The target is the hydrogenase assembly protein HupF from Desulfobulbaceae, possibly a single domain of it.

Target sequence: MCLAIPLQVRDLKYEEEGAEPSVAVVAGAGISKEIRLDMVDRLPEPGEYVIVHAGFAIHTLSAEEAEQNLGLLRAMAESLAKAGQLPEILPE

Starting nanobody, numbered sequentially along the chain rather than by an antibody scheme: EVQLVESGGGLVQPGGSLRLSCAASDYTSSIQRWGWYRQAPGKGREFVAAIRIGGSTGYADSVKGRFTISRDNSKNTVYLQMNSLRAEDTAVYYCAALVLGEYPEKYWGQGTQVTVSS

Computed backbone of the complex, before any changes:
């Protein structure tokens, strides 16, 4: 199963004064990077999240939508951890 | 390849209105963002308005409240309704389309002249 992990928008950058933002600074999963906003379905605000493909944001999630997605990923990870609570190196 | 054709420009008095249209020739491409830009003589090209595939819009501060961008997906066409026109709106207006294929590509129309003069 391959799930897209939303990255949180921390800041917006503009190439042209009085115009739309063109770049978002995003963070998550231990990384921080700049992502192009040219292709996104709607522009995010700081605090919202984006799904990224090939260096471009393609979809914006509200914080609530992203929390639902992250909550699902966390529940799956917790379920896997609980199922594998045996030592990582099993003694014989 | 996408070709863009603008229409609707012309001469109008201050306070008047015009509606620009831009139609794309290629229905097989997914246009992610339509934009309108303008260029007055001796100046650089400036952003005017954009509409994205999800429907959200953006405007330059100089046109907010006076201009409205809209689209008709069935006609593969974007519009710019320009109200309360001023002399400083005089420019060649260009339509732009940002298309997602294997990589992002941007296409420009040939431009349509808008002249606001008393």
């Amino acid at each position: 199963m391959c799930l897209a992990i939303p990255l949180q928008v921390r800041d917006l950058k503009y190439e042209e004064e009085g115009a739309e933002p063109s770049v978002a600074v995003v963070a998550g999963a231990g990384i921080s990077k700049e992502i192009r906003l040219d292709m996104v379905d709607r522009l995010p605000e700081p605090g919202e999240y984006v799904i990224v493909h090939a260096g471009f944001a393609i979809h914006t999630l509200s914080a609530e939508e992203a929390e639902q997605n992250l909550g699902l990923l966390r529940a799956m990870a917790e379920s896997l951890a609980k199922a594998g609570q045996l030592p990582e190196i099993l003694p014989e | 390849e996408v070709q863009l054709v603008e229409s609707g420009g012309g001469l109008v008095q201050p306070g008047g209105s015009l509606r620009l249209s831009c139609a794309a020739s290629d229905y097989t491409s997914s246009i992610q963002r339509w934009g309108w830009y303008r260029q007055a003589p001796g100046k650089g090209r400036e952003f005017v308005a954009a509409i994205r595939i999800g429907g959200s819009t953006g405007y330059a501060d100089s046109v907010k409240g006076r201009f409205t961008i809209s689209r008709d997906n069935s006609k593969n066409t974007v519009y710019l309704q320009m109200n309360s026109l001023r002399a400083e709106d005089t420019a060649v207006y260009y339509c732009a389309a940002l298309v997602l294929g294997e990589y992002p590509e941007k296409y420009w129309g040939q431009g349509t002249q808008v002249t606001v003069s008393s």

The structures and binding effects described here are all computed predictions; none has been measured.

### Variant 1: Q32R

The edit Q32R, in CDR1, gives a better predicted binder than the starting design. In the start, the binder's Gln32 packs on the target's Met39 and does nothing more. Arg32 keeps that packing, and its side chain adds hydrogen bonds to the backbone of the target's Met39 and Ile58. The likely reason is that the longer, charged side chain can pack on a hydrophobic residue and still satisfy polar backbone groups. Arg32 is carried forward, and this variant becomes the reference.

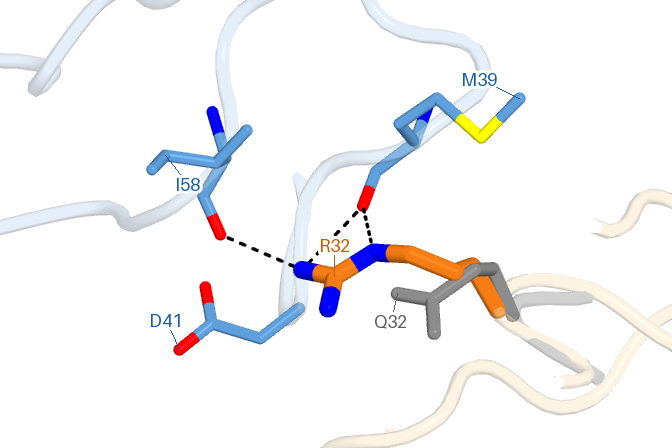
Q32R in close-up, with the old side chain in gray, the new one in orange and the target's Met39, Asp41 and Ile58 in blue. Throughout, dashed lines are the polar contacts of just the one model drawn; the discussion ignores those that don't recur across predictions.

### Variant 2: R32E/L100K

Two edits come together here, R32E in CDR1 and L100K in CDR3, and the variant is far inferior to the reference by the score. Arg32 had its packing on Met39 and its two backbone hydrogen bonds to lose; Leu100 made only marginal contact with Met39. The model no longer settles on a reliable placement of the binder, so there are no new contacts to read. Reversing the charge at 32 and placing a charge beside Met39 may both hurt, but the pair cannot be separated. The reference stands.

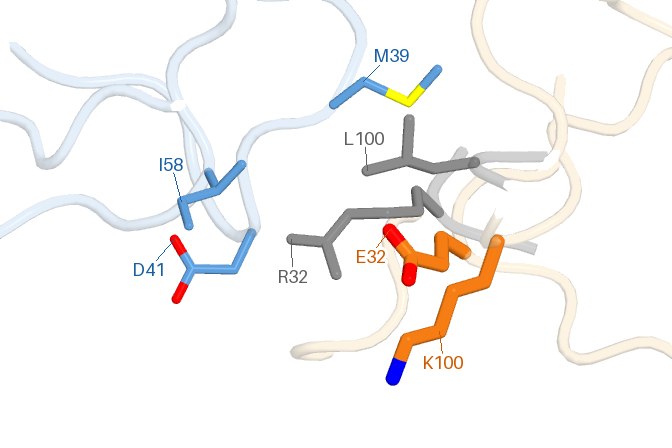
R32E and L100K, laid onto the earlier design's pose, near the target's Met39, Asp41 and Ile58.

### Variant 3: S56Q/L100F

With S56Q in CDR2 and L100F in CDR3, the variant is superior to the reference by the score. Ser56 packs on the target's Arg42 and hydrogen-bonds to the backbone of Asp41. Gln56 gives up that bond for one to the backbone of Leu43, and packs on both Arg42 and Leu43. At position 100, Leu only grazes Met39, whereas Phe packs on Met39, His53, Phe56 and Ile58. A large aromatic ring plausibly suits this mostly hydrophobic patch, though the gain belongs to the two edits jointly. Phe47 loses its packing on Glu20. Both edits join the reference.

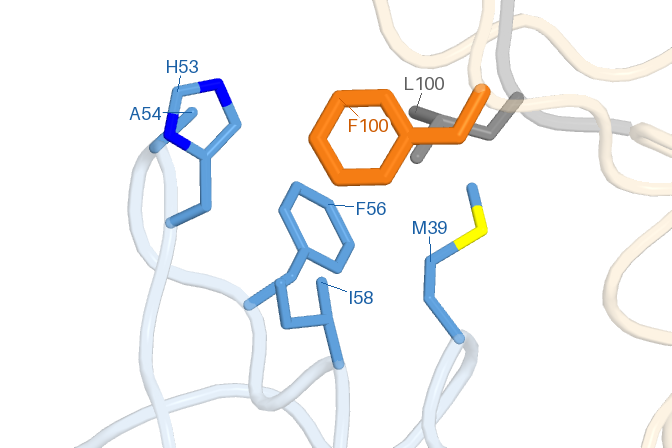
L100F beside the target's Met39, His53, Ala54, Phe56 and Ile58.

### Variant 4: L98F

L98F, a single edit in CDR3, makes a better predicted binder than the reference. The direct contacts hardly explain it: Leu98 packs on the target's Asp38 and Met39, and so does Phe98. The larger aromatic side chain may simply fill that space more fully. Changes also appear elsewhere. The binder's Phe47 gains packing on Ala19 and a hydrogen bond from its own backbone to Glu16, while Glu46 comes near Glu16, a pairing of like charges. Arg52 loses its hydrogen bond to the backbone of Asp38. Phe98 is kept in the new reference.

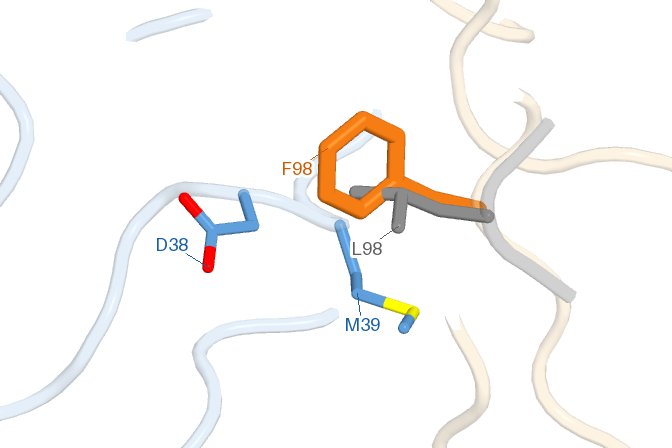
L98F against the target's Asp38 and Met39.

### Variant 5: Q56R

The CDR2 edit Q56R yields a poorer predicted binder than the reference. Gln56 packs on the target's Arg42 and Leu43 and hydrogen-bonds to the backbone of Leu43. Arg56 retains only the packing on Arg42, and now sets one positive charge close to another. That repulsion is a probable cause of the decline. Gly54, two residues away in the binder, also loses its backbone-to-backbone hydrogen bond with Asp41. Gln56 therefore stays in the reference.

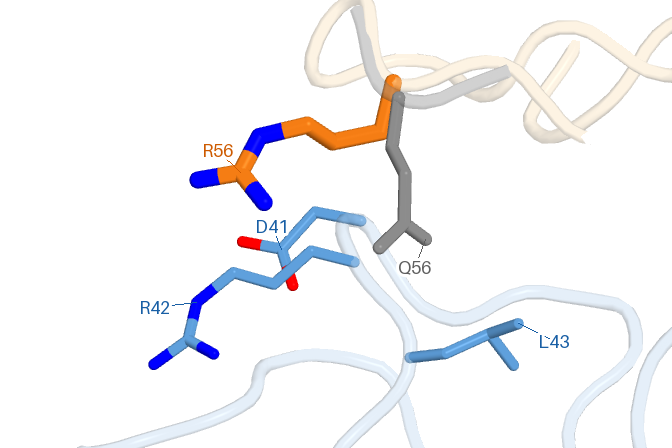
Q56R near the target's Asp41, Arg42 and Leu43.

### Variant 6: R32K

R32K returns to CDR1 and is inferior to the reference by the score. Lys32 still packs on the target's Met39, but the hydrogen bonds that Arg32 makes to the backbone of Met39 and Ile58 are gone. Since Lys is also positively charged, charge alone does not seem to account for Arg's value here; its greater capacity for hydrogen bonding probably matters. The Gly54 backbone bond to Asp41 disappears as well. Arg32 remains.

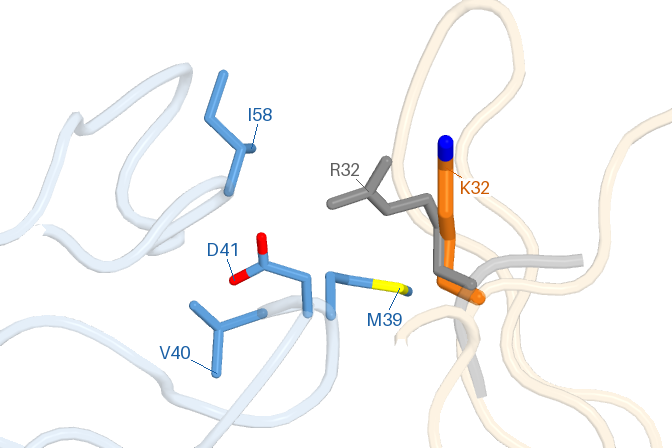
R32K with the target's Met39, Val40, Asp41 and Ile58.

### Variant 7: R33Q/G58D

This variant joins R33Q in CDR1 to G58D in CDR2, and it is a far poorer predicted binder than the reference. In the reference, Arg33 forms a salt bridge with the target's Glu20 and packs on Asp38, while Gly58 lies at the edge of contact with Glu20. Gln33 removes a positive charge facing an acidic residue, and Asp58 introduces a negative one nearby. Both changes are electrostatically unfavorable on paper, but the predicted placement is unreliable and the separate effects are unknown. Neither edit is kept.

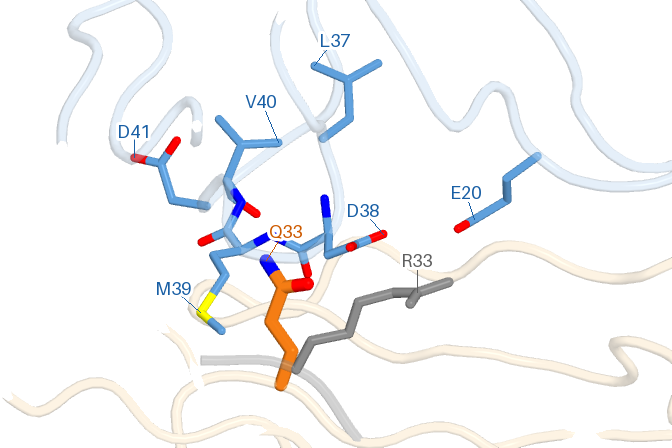
R33Q, laid onto the earlier design's pose, near the target's Glu20, Leu37, Asp38, Met39, Val40 and Asp41.

### Variant 8: R33S/R52W/V99R

Three edits, R33S in CDR1, R52W in CDR2 and V99R in CDR3, produce a variant far inferior to the reference by the score. Arg33 and Arg52 each form a salt bridge with the target's Glu20. Arg52 also hydrogen-bonds to the backbone of Leu37 and Val40 and packs on Asp41 and Leu43. Val99 makes only slight contact with Met39. Ser and Trp are uncharged, so neither can replace those salt bridges, a plausible source of the loss. With no dependable pose, the share due to each edit stays open, and the reference is unchanged.

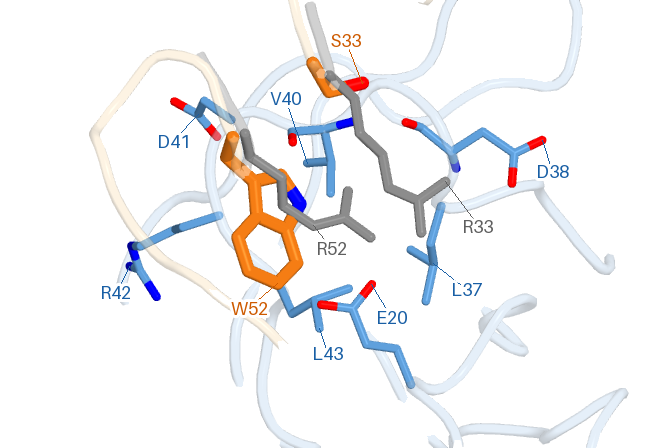
R33S and R52W, laid onto the earlier design's pose, around the target's Glu20, Leu37, Asp38, Val40, Asp41, Arg42 and Leu43.

### Variant 9: R52K/G58L/P104R

Here R52K and G58L, both in CDR2, accompany P104R in CDR3; the result is a far poorer predicted binder than the reference. Arg52 has the salt bridge, backbone hydrogen bonds and packing already described, Gly58 merely skirts Glu20, and Pro104 packs on the target's Phe56. Lys52 at least preserves the positive charge. Leu58 offers no polar partner to Glu20, and Arg104 puts a charge where a nonpolar residue met an aromatic one. Any of the three could contribute, and the model gives no trustworthy interface to decide between them. All three are dropped.

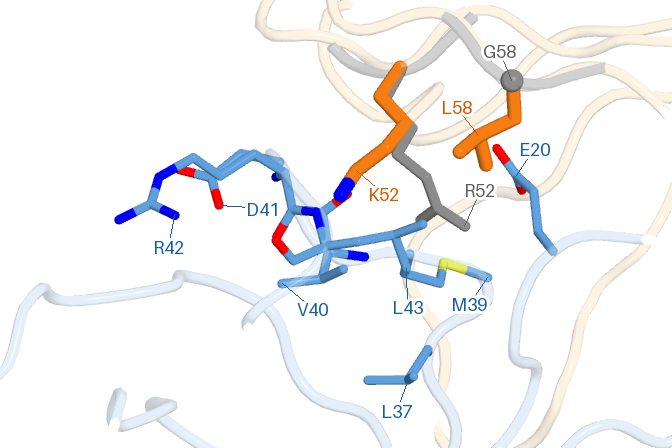
R52K and G58L, laid onto the earlier design's pose, near the target's Glu20, Leu37, Met39, Val40, Asp41, Arg42 and Leu43.

### Variant 10: P104L

P104L, alone in CDR3, is inferior to the reference by the score. Locally it appears to add something: Pro104 packs on the target's Phe56, and Leu104 packs on both Phe56 and Met39. Yet other binder residues lose packing, Arg33 on Asp38, Phe98 on Met39 and Phe100 on Ile58. The bulkier side chain may be gaining its contact at its neighbors' expense. Pro104 stays.

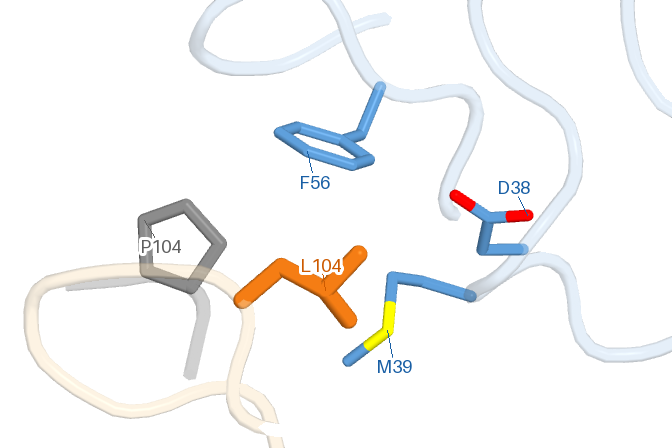
P104L with the target's Asp38, Met39 and Phe56.

### Variant 11: Q56V/F100N

Q56V in CDR2 is paired with F100N in CDR3, and the variant is a far poorer predicted binder than the reference. Gln56 has its hydrogen bond to the backbone of Leu43 and its packing on Arg42 and Leu43; Phe100 packs on Met39, His53, Phe56 and Ile58. Val cannot make the side-chain hydrogen bond, and Asn is a small polar replacement for a broad aromatic ring. Both losses are plausible contributors, but the interface is not confidently modelled and the edits were not tested apart. The reference holds.

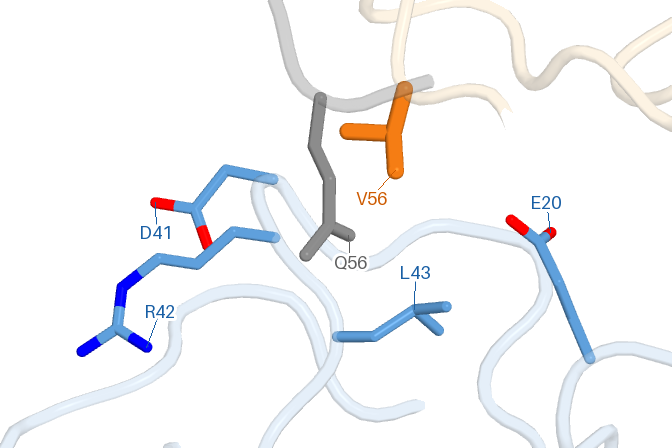
Q56V near the target's Glu20, Asp41, Arg42 and Leu43.

### Variant 12: R33K/G54T/G58S

Combining R33K in CDR1 with G54T and G58S in CDR2 gives a variant superior to the reference by the score. Lys33 preserves both the salt bridge with the target's Glu20 and the packing on Asp38. Gly54 bonds backbone to backbone with Asp41; Thr54 instead uses its side chain to reach that backbone, and packs on Asp41 too. Ser58 turns a marginal contact into a hydrogen bond with Glu20. Arg52 also gains packing on Arg42. The added polar contacts probably help, though no single edit can claim the gain. All three enter the reference.

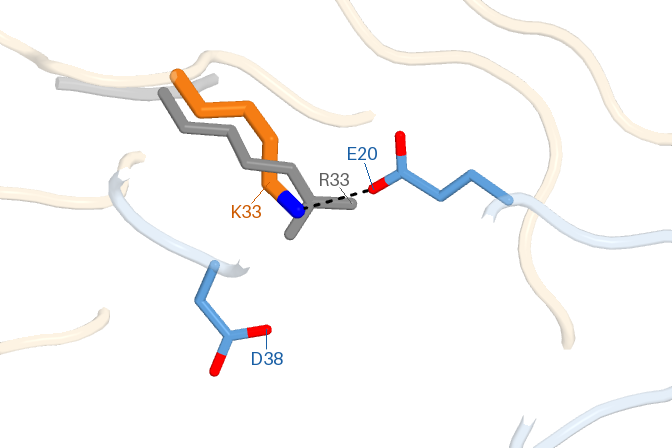
R33K beside the target's Glu20 and Asp38.

### Variant 13: K33E/R52S/F98I

The edits K33E in CDR1, R52S in CDR2 and F98I in CDR3 together make a far poorer predicted binder than the reference. Lys33 and Arg52 both hold salt bridges with the target's Glu20, and Phe98 packs on Asp38 and Met39. Glu33 would set a negative charge against Glu20, Ser52 is short and neutral, and Ile98 lacks an aromatic ring. Losing positive charge around Glu20 is a reasonable suspect, but the binder has no settled pose and the blame cannot be divided. None of the edits is retained.

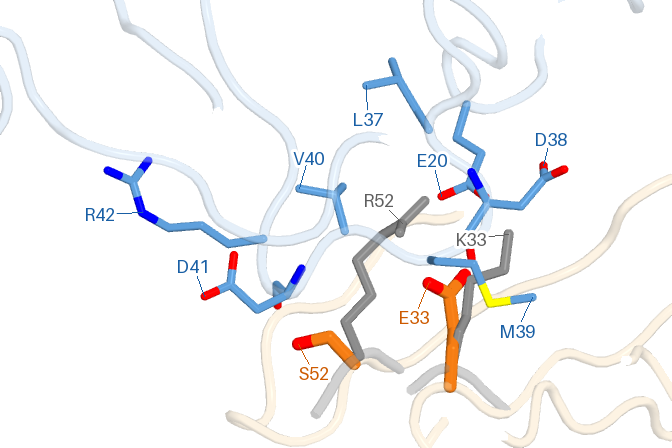
K33E and R52S, laid onto the earlier design's pose, near the target's Glu20, Leu37, Asp38, Met39, Val40, Asp41 and Arg42.

### Variant 14: R52K

R52K, now tested by itself in CDR2, is inferior to the reference by the score. Lys52 maintains the salt bridge with the target's Glu20 and the packing on Asp41 and Leu43. It loses Arg52's hydrogen bonds to the backbone of Leu37 and Val40, along with packing on Arg42. Ser58 gains packing on Glu20, evidently without making up the difference. Charge is conserved, so the missing hydrogen bonds are the likelier explanation. Arg52 is kept.

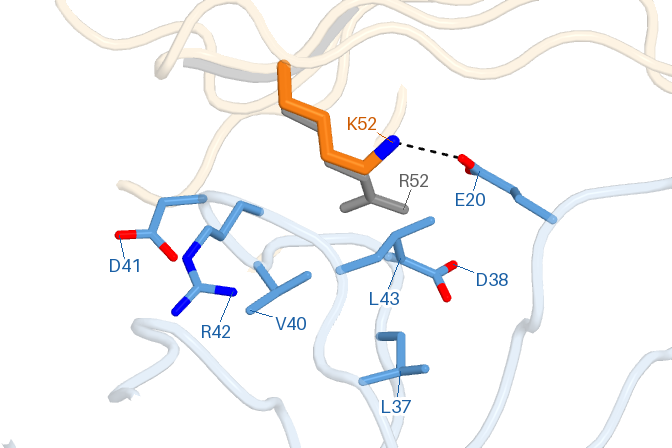
R52K among the target's Glu20, Leu37, Asp38, Val40, Asp41, Arg42 and Leu43.

### Variant 15: P104A

P104A, in CDR3, scores about level with the reference. Pro104 packs on the target's Phe56, and the smaller Ala104 does the same, with no other contact change noted. A small nonpolar residue seems sufficient for this limited role. Without a gain, the edit is not carried forward, and Pro104 remains.

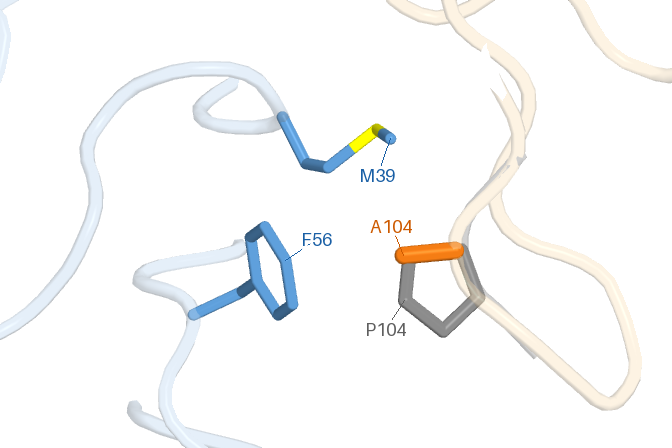
P104A near the target's Met39 and Phe56.

### Variant 16: R32G

R32G, in CDR1, is a far poorer predicted binder than the reference. Gly32 has no side chain with which to replace Arg32's packing on the target's Met39 or its hydrogen bonds to the backbone of Met39 and Ile58, and it keeps no lasting contact with the target. Ser58 gains packing on Glu20 and Pro104 on Met39, but Lys33 loses packing on Asp38 and Phe100 on His53. The loss of Arg32's whole contribution is the simplest reading. Arg32 stays.

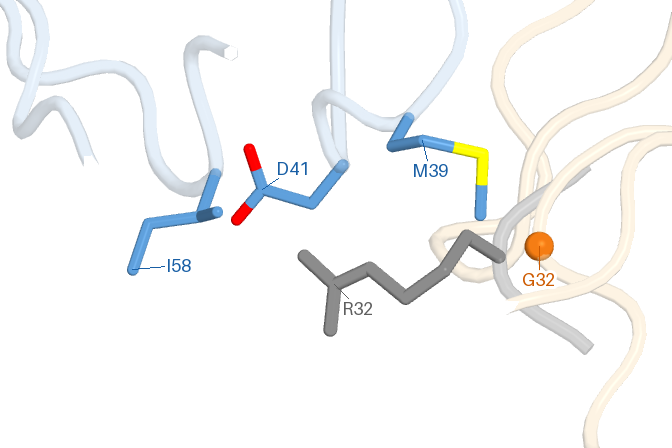
R32G near the target's Met39, Asp41 and Ile58.

### Variant 17: R32I

R32I, at the same CDR1 position, is inferior to the reference by the score. Ile32 packs on the target's Met39 but, being nonpolar, cannot supply the side-chain hydrogen bonds to the backbone of Met39 and Ile58. Lys33 exchanges its packing on Asp38 for a hydrogen bond to that residue's backbone, and Pro104 gains packing on Met39. These shifts do not offset the loss in the prediction. The reference keeps Arg32.

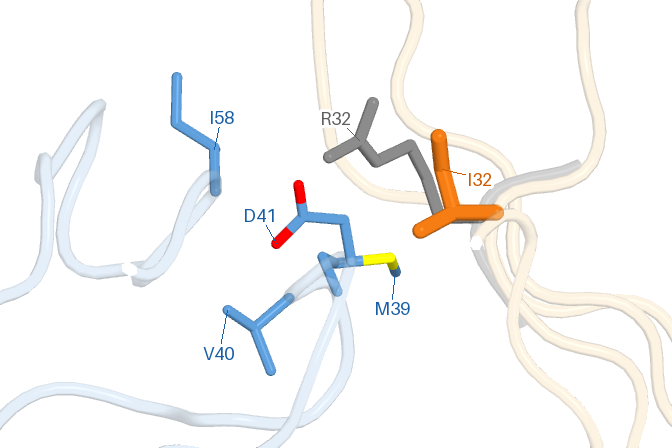
R32I with the target's Met39, Val40, Asp41 and Ile58.

### The final design

The best design overall is the R33K/G54T/G58S variant, which also carries Q32R, S56Q, L98F and L100F. It is a far better predicted binder than the start, with a confidently modelled interface.

Final sequence: EVQLVESGGGLVQPGGSLRLSCAASDYTSSIRKWGWYRQAPGKGREFVAAIRITGQTSYADSVKGRFTISRDNSKNTVYLQMNSLRAEDTAVYYCAAFVFGEYPEKYWGQGTQVTVSS

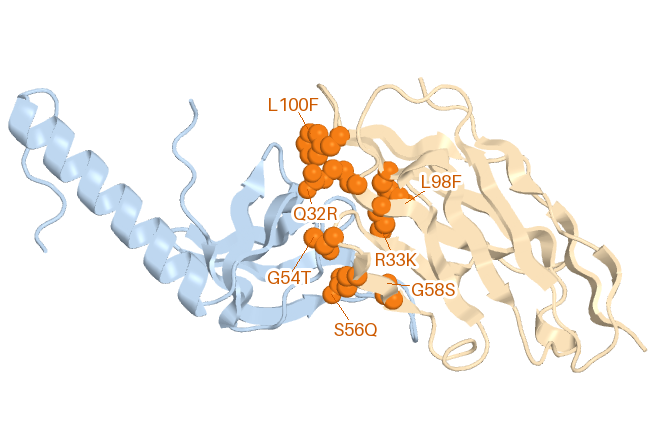
The whole final complex, with the target in pale blue, the binder in pale orange and the side chains that differ from the start as orange spheres.

### What this target wants from a binder

The predictions favor a positive charge facing the target's Glu20, supplied from binder positions 33 and 52. At 33, Arg and Lys both appear in successful designs, while Gln, Ser and Glu appear only in combinations that fall far behind. At 52, Arg is preferred: Lys alone keeps the salt bridge but scores worse, apparently for want of backbone hydrogen bonds.

Position 32 offers the clearest lesson. Arg both packs on Met39 and bonds to the target's backbone; Gln, Lys and Ile pack without those bonds and score worse, and Gly does worse still. At 56, Gln is the best side chain tried, and a positive charge beside the target's Arg42 is best avoided. Thr54 and Ser58 add polar contacts, but their benefit is known only alongside R33K.

In CDR3, the predictions favor aromatic side chains for the hydrophobic surface around Met39, Phe56 and Ile58. Phe98 has support as a single edit; Phe100 arrived together with S56Q, so its own share is less certain. Position 104 wants something small and nonpolar, Pro or Ala, rather than Leu.